# Nanobody mutations at the surface of a 4-oxalocrotonate tautomerase domain-containing protein

The target is a bacterial 4-oxalocrotonate tautomerase domain-containing protein.

Target sequence: MPFIHIKSLPFEQPRDISEILQRITEDFSNVSGIDKQHITVTWDLLSAGHYAVAGEVSEFQPESAHPLLVEMLLPDFNSREAIGEYIKAVAESLSRHAQIPINNLFVNCHLARSGQVFDAGEMVHW

Starting nanobody, numbered sequentially along the chain: QVQLVETGGGLVQPGGSLRLSCTASGFTFSIAVMTWYRQAPGKQRELVAVISGDDSNTNYTDSVRGRFTISRDNTKNMVYLQMNSLKPEDTAVYYCNVFGNNSWGQGTQVTVSS

Predicted starting complex, target first:
């Protein structure tokens, strides 16, 4: 952990999603000091038309009105300030590498409690 | 790259005190969760203490609770471990780290013997 999950519609002008995931991992590791092997980033492409905002659907990922949806999971021992900086780091990295306007991202962070994570064959505590 | 330098270890008698220091760089120190670990000969490395970036939250392994205090100075990128009422079982190499980082410094040896 951390875990970073991205959802978007398909891009009319394709993105190299694999490269973007690698760059986000590197950027997050550099900011946080967390080893890359503990950072998980996934990207789920929604089917065309399977994303509505205010009842409006779109076939392709627009530059506005349908933000990319990002959910993060971090340990609950992180301060409120640290969580905010990690959210910004992900948003800035995603915007830069995916060429998405920063104002068309939605990033939310969930906190995992100590002893409520199973990873690499063990219960994780902090 | 995360860089960690531990200092302040030494030989002390039981009941004595030591203060360990850690200089950290290569990441955003002021928000990082910082830790102390220790490793006794022939044993696995174990978590000793943890401190949040704003120092508002600390936690300790049970065997040191009430005797050890973790603290930090975000203006100097330093983490400290004040060790009081030392016991022979506290003998180990002590390491600081960023929570979630697997690269270790050389550590600092603490030896408690009569």
């Amino acid at each position: 952990m951390p875990f970073i999950h991205i959802k978007s519609l398909p891009f009319e002008q394709p993105r190299d999603i694999s490269e973007i995931l690698q760059r986000i991992t590197e950027d997050f590791s550099n900011v946080s000091g967390i080893d890359k092997q503990h950072i998980t980033v996934t990207w789920d492409l929604l089917s065309a038309g399977h994303y509505a905002v205010a009842g409006e659907v779109s076939e392709f990922q627009p530059e506005s009105a349908h933000p990319l949806l990002v959910e993060m999971l971090l340990p609950d021992f992180n301060s409120r300030e640290a969580i905010g900086e990690y959210i910004k780091a992900v948003a800035e990295s995603l915007s830069r590498h995916a060429q998405i306007p920063i104002n068309n991202l939605f990033v939310n962070c969930h906190l995992a409690r100590s002893g409520q994570v199973f990873d690499a064959g063990e219960m994780v505590h902090w | 790259q995360v860089q960690l330098v531990e200092t302040g270890g030494g030989l002390v008698q039981p009941g004595g005190s030591l203060r360990l220091s850690c200089t950290a760089s290569g990441f955003t120190f002021s928000i990082a969760v910082m830790t102390w670990y220790r490793q006794a000969p022939g044993k696995q490395r174990e978590l000793v203490a943890v401190i949040s970036g704003d120092d508002s939250n600390t936690n300790y392994t049970d065997s040191v609770r009430g005797r050890f205090t973790i603290s930090r100075d975000n203006t100097k990128n330093m983490v400290y471990l004040q060790m009081n009422s030392l016991k022979p079982e506290d003998t180990a190499v002590y390491y600081c780290n960023v929570f979630g980082n697997n690269s270790w410094g050389q550590g600092t040896q603490v030896t408690v013997s009569s």

All structures and binding changes described here are computational predictions, not laboratory measurements.

## 1. F99E

With F99E in CDR3, predicted affinity is much lower than for the starting nanobody, which remains the working design. Binder F99 packs against target W126, whereas the glutamate variant cannot be placed reliably on the target. A carboxylate is costly to remove from water and probably makes a poor partner for the indole ring.

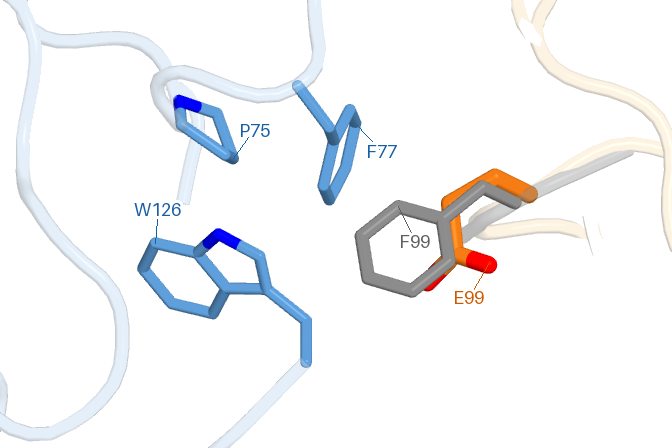
F99E beside target P75, F77 and W126, with the old side chain in gray, the new one in orange and target residues in blue. Throughout, dashed lines are the polar contacts of just the one model drawn; the discussion ignores those that don't recur across predictions.

## 2. A32W and N57F

Combining A32W in CDR1 with N57F in CDR2 is predicted to weaken binding greatly, and neither is kept. Binder A32 only grazes target S32 and Y86, while N57 rests against target F77. The variant has no dependable bound structure. Tryptophan may be too bulky for the alanine's place, but either mutation could be responsible.

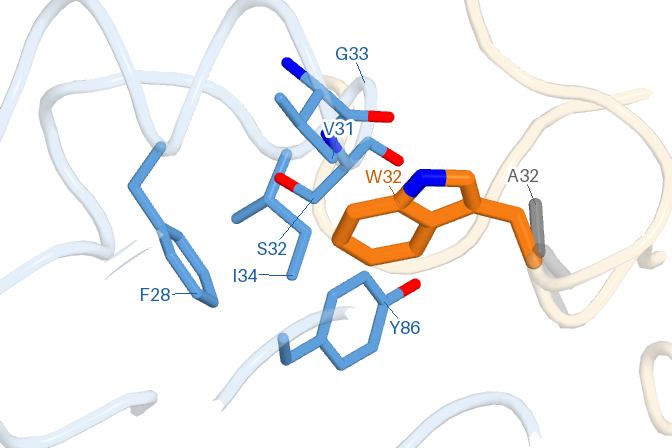
A32W, laid onto the earlier design's pose, near target F28, V31, S32, G33, I34 and Y86.

## 3. I31L and S52P

Predicted affinity falls sharply with I31L in CDR1 and S52P in CDR2, so both are dropped. Binder I31 lies against target E81, A82, E85 and Y86 on a helix, and S52 touches target F77. No convincing complex emerges for the variant. Leucine branches differently and proline restricts the backbone; either might spoil the fit.

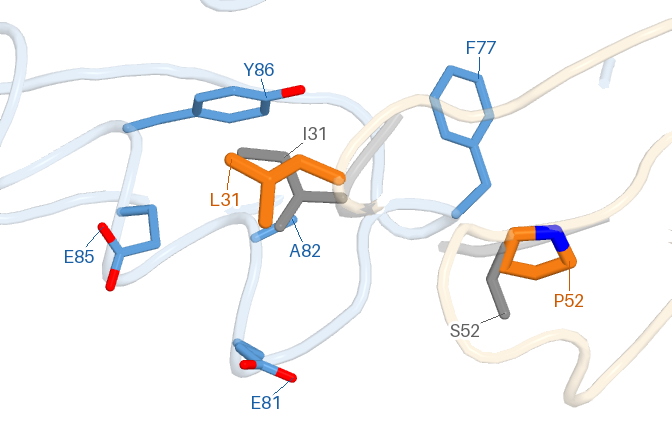
I31L and S52P with target F77, E81, A82, E85 and Y86.

## 4. F99G and G100T

The CDR3 pair F99G and G100T is predicted to weaken binding and is set aside. In the working design, F99 meets target W126 and G100 forms a backbone-to-backbone hydrogen bond with target D35. The variant's position is uncertain. Removing the ring plausibly costs packing, though threonine's branched side chain could also disturb the loop.

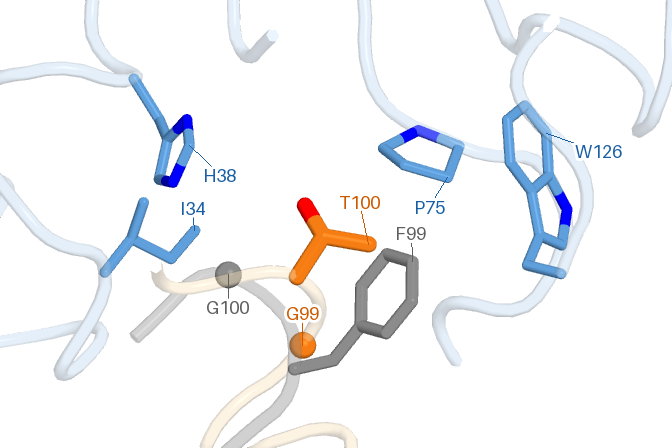
F99G and G100T near target I34, H38, P75 and W126.

## 5. N101L

N101L in CDR3 gives a much lower predicted affinity and is discarded. Binder N101 makes only marginal contact with target G33 and D35, and the leucine variant has no reliable placement. Such light contacts do not explain the loss; the asparagine may help shape the loop.

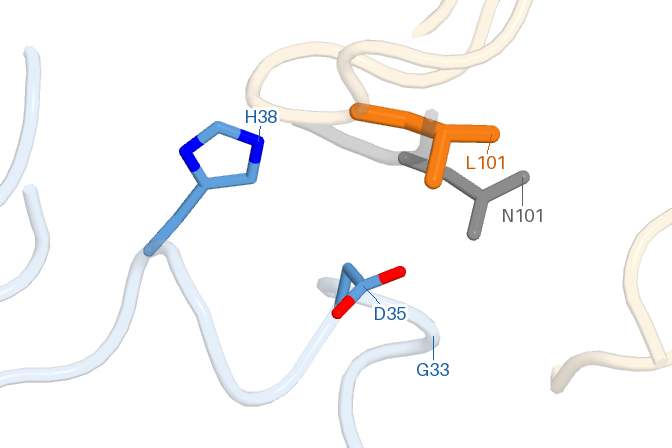
N101L beside target G33, D35 and H38.

## 6. F99M

F99M leaves predicted affinity about the same, and the working design retains phenylalanine. Methionine packs against target W126 as the ring does. Given the result with glutamate, this suggests that the position needs a sizeable nonpolar side chain, though not necessarily an aromatic one.

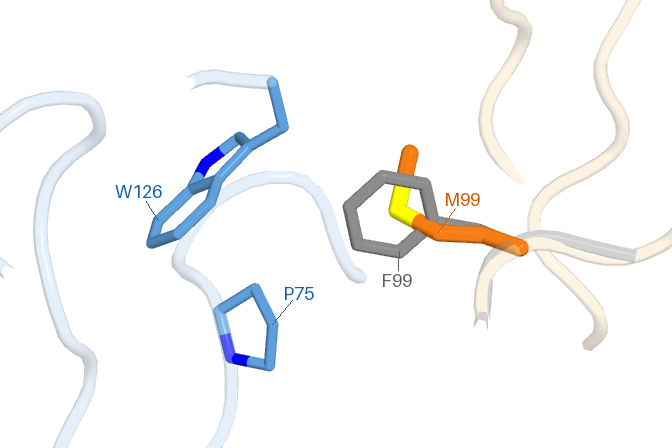
F99M with target P75 and W126.

## 7. N57H and F99Y

For N57H in CDR2 together with F99Y in CDR3, predicted affinity is lower, and neither is adopted. The original residues contact target F77 and W126, respectively, but the variant's contacts cannot be assigned with confidence. Tyrosine's hydroxyl may be unwelcome at a nonpolar contact, although its effect cannot be separated from the histidine's.

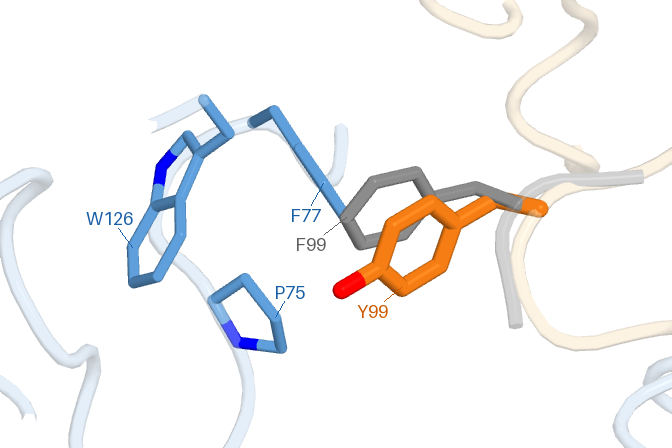
F99Y near target P75, F77 and W126.

## 8. I31T and N101P

I31T in CDR1 with N101P in CDR3 is predicted to weaken binding severely, leaving the working design unchanged. No trustworthy complex is obtained. Threonine offers less nonpolar surface than isoleucine to the target helix around A82 and Y86. Proline may distort CDR3 where N101 brushes target G33 and D35, so both mutations are plausible causes.

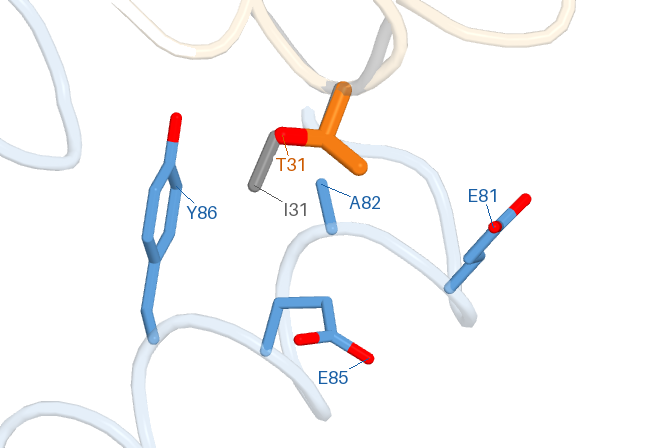
I31T, laid onto the earlier design's pose, against target E81, A82, E85 and Y86.

## 9. T28F and N102D

Predicted affinity is higher with T28F in CDR1 and N102D in CDR3, and this variant becomes the working design. Binder F28 preserves the backbone-to-backbone hydrogen bond with target V31. It gives up threonine's side-chain bond to that backbone but packs against target V31 and E85.

Like the asparagine before it, binder D102 touches and hydrogen-bonds to target H38. It adds hydrogen bonds with target Q37 and, through backbone, D35, while bringing its negative charge close to that of D35. The added packing and polar contacts may outweigh this repulsion, but neither mutation can be credited alone.

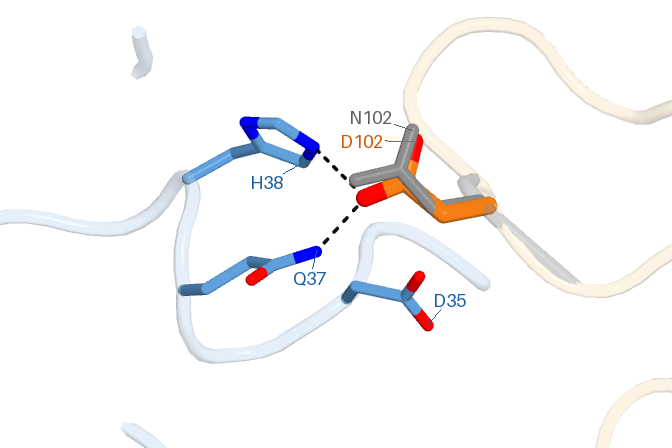
N102D with target D35, Q37 and H38.

## 10. N57R

N57R in CDR2 is predicted to strengthen binding and joins the working design. Arginine maintains the contact with target F77 and adds a hydrogen bond to the backbone of target D76. Its long, flexible side chain may lie along the aromatic ring better than asparagine can, so the new bond need not be the source of the gain.

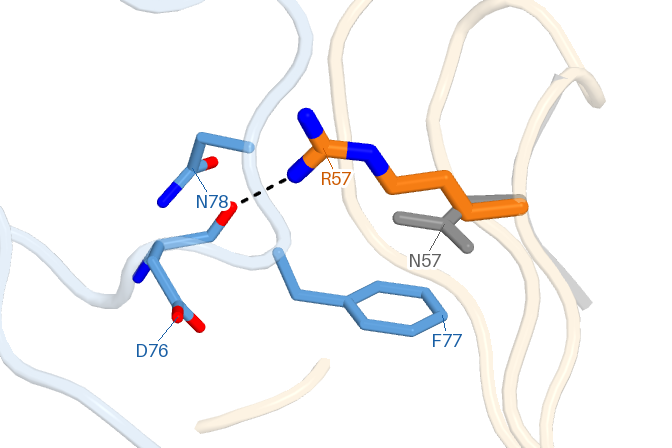
N57R beside target D76, F77 and N78.

## 11. I31K and F99Y

With I31K in CDR1 and F99Y in CDR3, predicted affinity is far lower, and both are rejected. The variant has no well-defined binding mode. Lysine might seem suited to target E81 and E85, but it replaces an isoleucine that also packs against A82 and Y86. Tyrosine again adds a polar group near target W126, and either change may account for the loss.

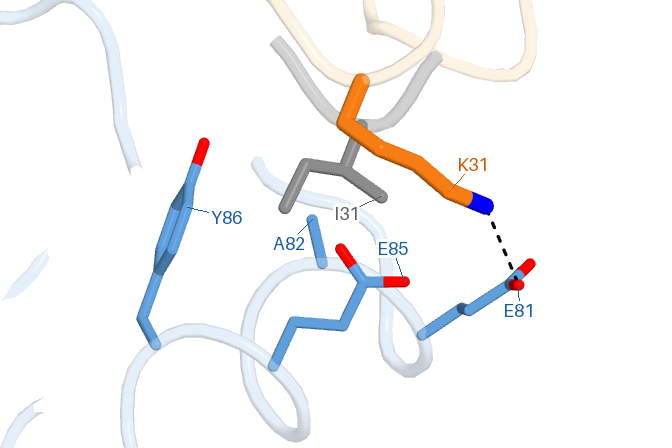
I31K facing target E81, A82, E85 and Y86.

## 12. G100A

G100A in CDR3 makes essentially no difference to predicted affinity, so glycine stays. Alanine keeps the backbone hydrogen bond with target D35, and its methyl group reaches target I34 and H38. There appears to be room for a side chain here, although this small addition brings no clear benefit.

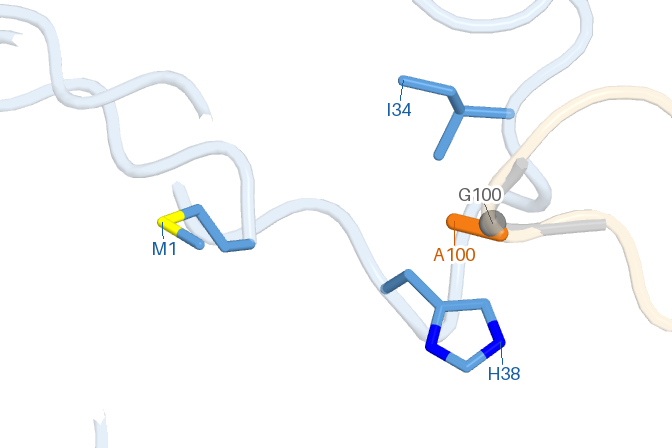
G100A near target M1, I34 and H38.

## 13. V33Y and G100S

A large drop in predicted affinity accompanies V33Y in CDR1 and G100S in CDR3, and neither is retained. Binder V33 packs against target F77 and N78, whereas tyrosine touches only F77. Binder F99 gains contact with F77, but CDR2 loses the contacts of V50 and S52 with that ring and of D54 with target S79.

Serine behaves much like alanine, touching target I34 and H38 and keeping the backbone bond with D35. The likelier cause is therefore the bulky tyrosine displacing CDR2, although it is not tested alone.

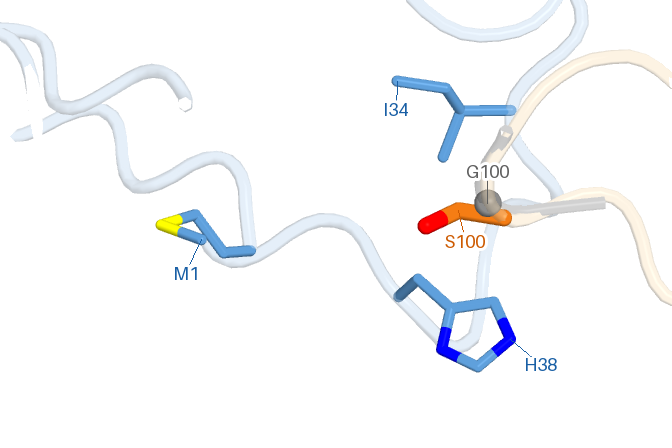
G100S near target M1, I34 and H38.

## 14. V33I

Predicted affinity rises with V33I in CDR1, which is carried forward. Isoleucine packs against the same target residues as valine, F77 and N78. Its extra methylene probably fills the space more snugly, without the crowding inferred for tyrosine.

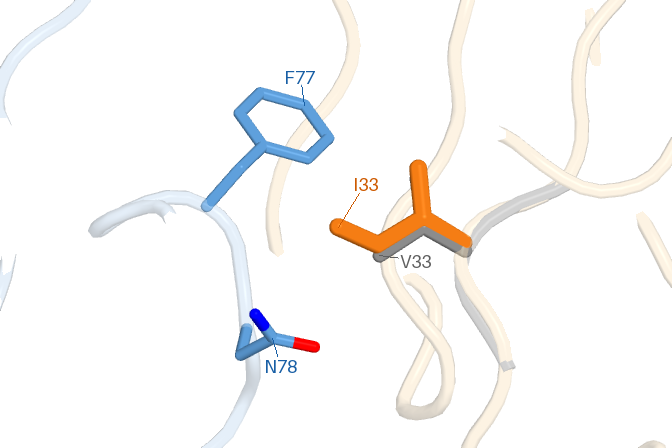
V33I against target F77 and N78.

## 15. S52N and G100L

Together, S52N in CDR2 and G100L in CDR3 are predicted to strengthen binding, and both enter the working design. Asparagine keeps serine's contact with target F77 and adds a hydrogen bond to its backbone. Leucine preserves the backbone bond with target D35 and packs against target I34, H38 and M1, the last of which alanine and serine do not contact.

Binder N101 also gains a hydrogen bond to the backbone of target G33. Both sites plausibly contribute, but their shares are unresolved.

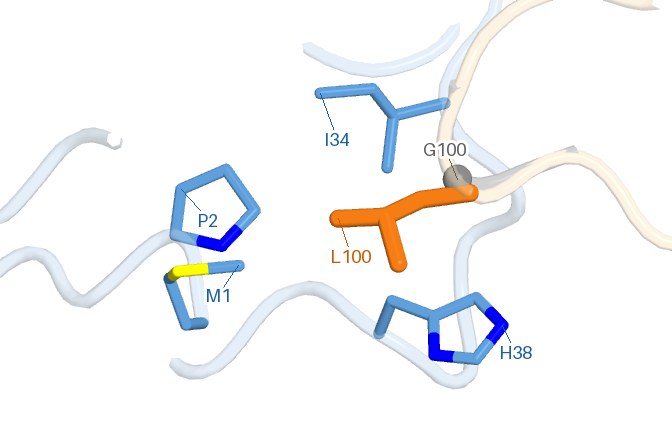
G100L among target M1, P2, I34 and H38.

## 16. R57H

R57H in CDR2 lowers predicted affinity, so arginine remains. Histidine still touches target F77, but the hydrogen bond to the D76 backbone disappears, as does one between binder N59 and the backbone of target W126. The shorter, stiffer side chain may seat this part of the loop less well.

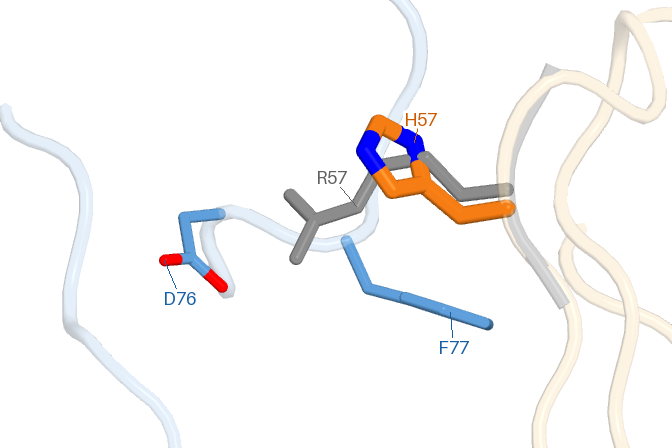
R57H with target D76 and F77.

## 17. R57M

Predicted affinity is little changed by R57M, and the working design keeps arginine. Methionine packs against target F77 without the hydrogen bond to D76, so neither that bond nor the positive charge appears essential. Arginine and methionine share length and flexibility, which asparagine and histidine lack.

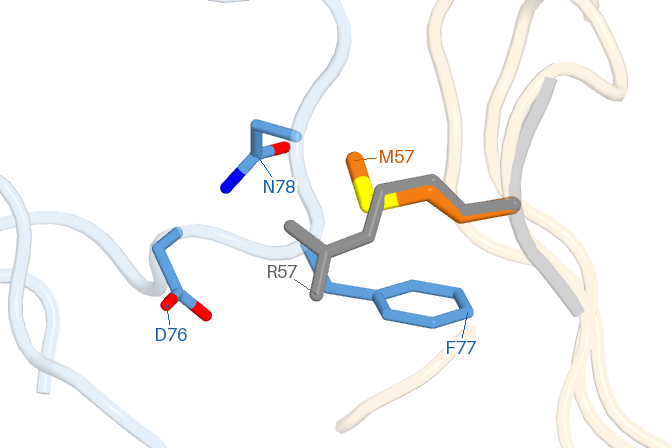
R57M beside target D76, F77 and N78.

## The final design and the target's preferences

The best design is variant 15, which carries T28F, V33I, S52N, N57R, G100L and N102D. Its interface is modelled with confidence, and its predicted affinity is far higher than that of the starting nanobody.

Final sequence: QVQLVETGGGLVQPGGSLRLSCTASGFFFSIAIMTWYRQAPGKQRELVAVINGDDSRTNYTDSVRGRFTISRDNTKNMVYLQMNSLKPEDTAVYYCNVFLNDSWGQGTQVTVSS

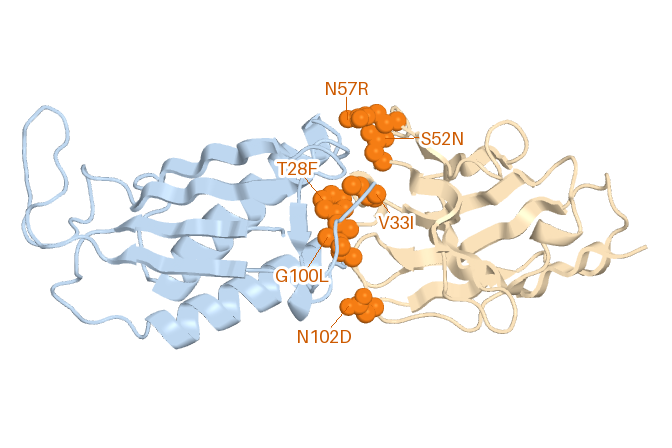
The whole final complex, with the target in pale blue, the binder in pale orange and side chains that differ from the start as orange spheres.

The predictions favor a close fit around target F77, provided by binder positions 33, 50, 52 and 57. Isoleucine suits position 33, and a long, flexible residue such as arginine or methionine suits 57. Asparagine at 52, tested only alongside L100, can bond to the target backbone.

Along target residues 31–38, the favored design keeps backbone hydrogen bonds from binder positions 28 and 100. It adds nonpolar bulk there with F28 and L100, and places D102 by target Q37 and H38; each of these is supported only as part of a pair. Target W126 is best matched by phenylalanine or methionine at binder 99. Binder I31, against the helix bearing target Y86, is best preserved, although its replacements all come with a second mutation.

The predictions argue against glutamate at binder 99, leucine at 101 and histidine at 57. With less certainty, they also disfavor large aromatics at 32 and 33, tyrosine or glycine at 99, and proline at 52 or 101.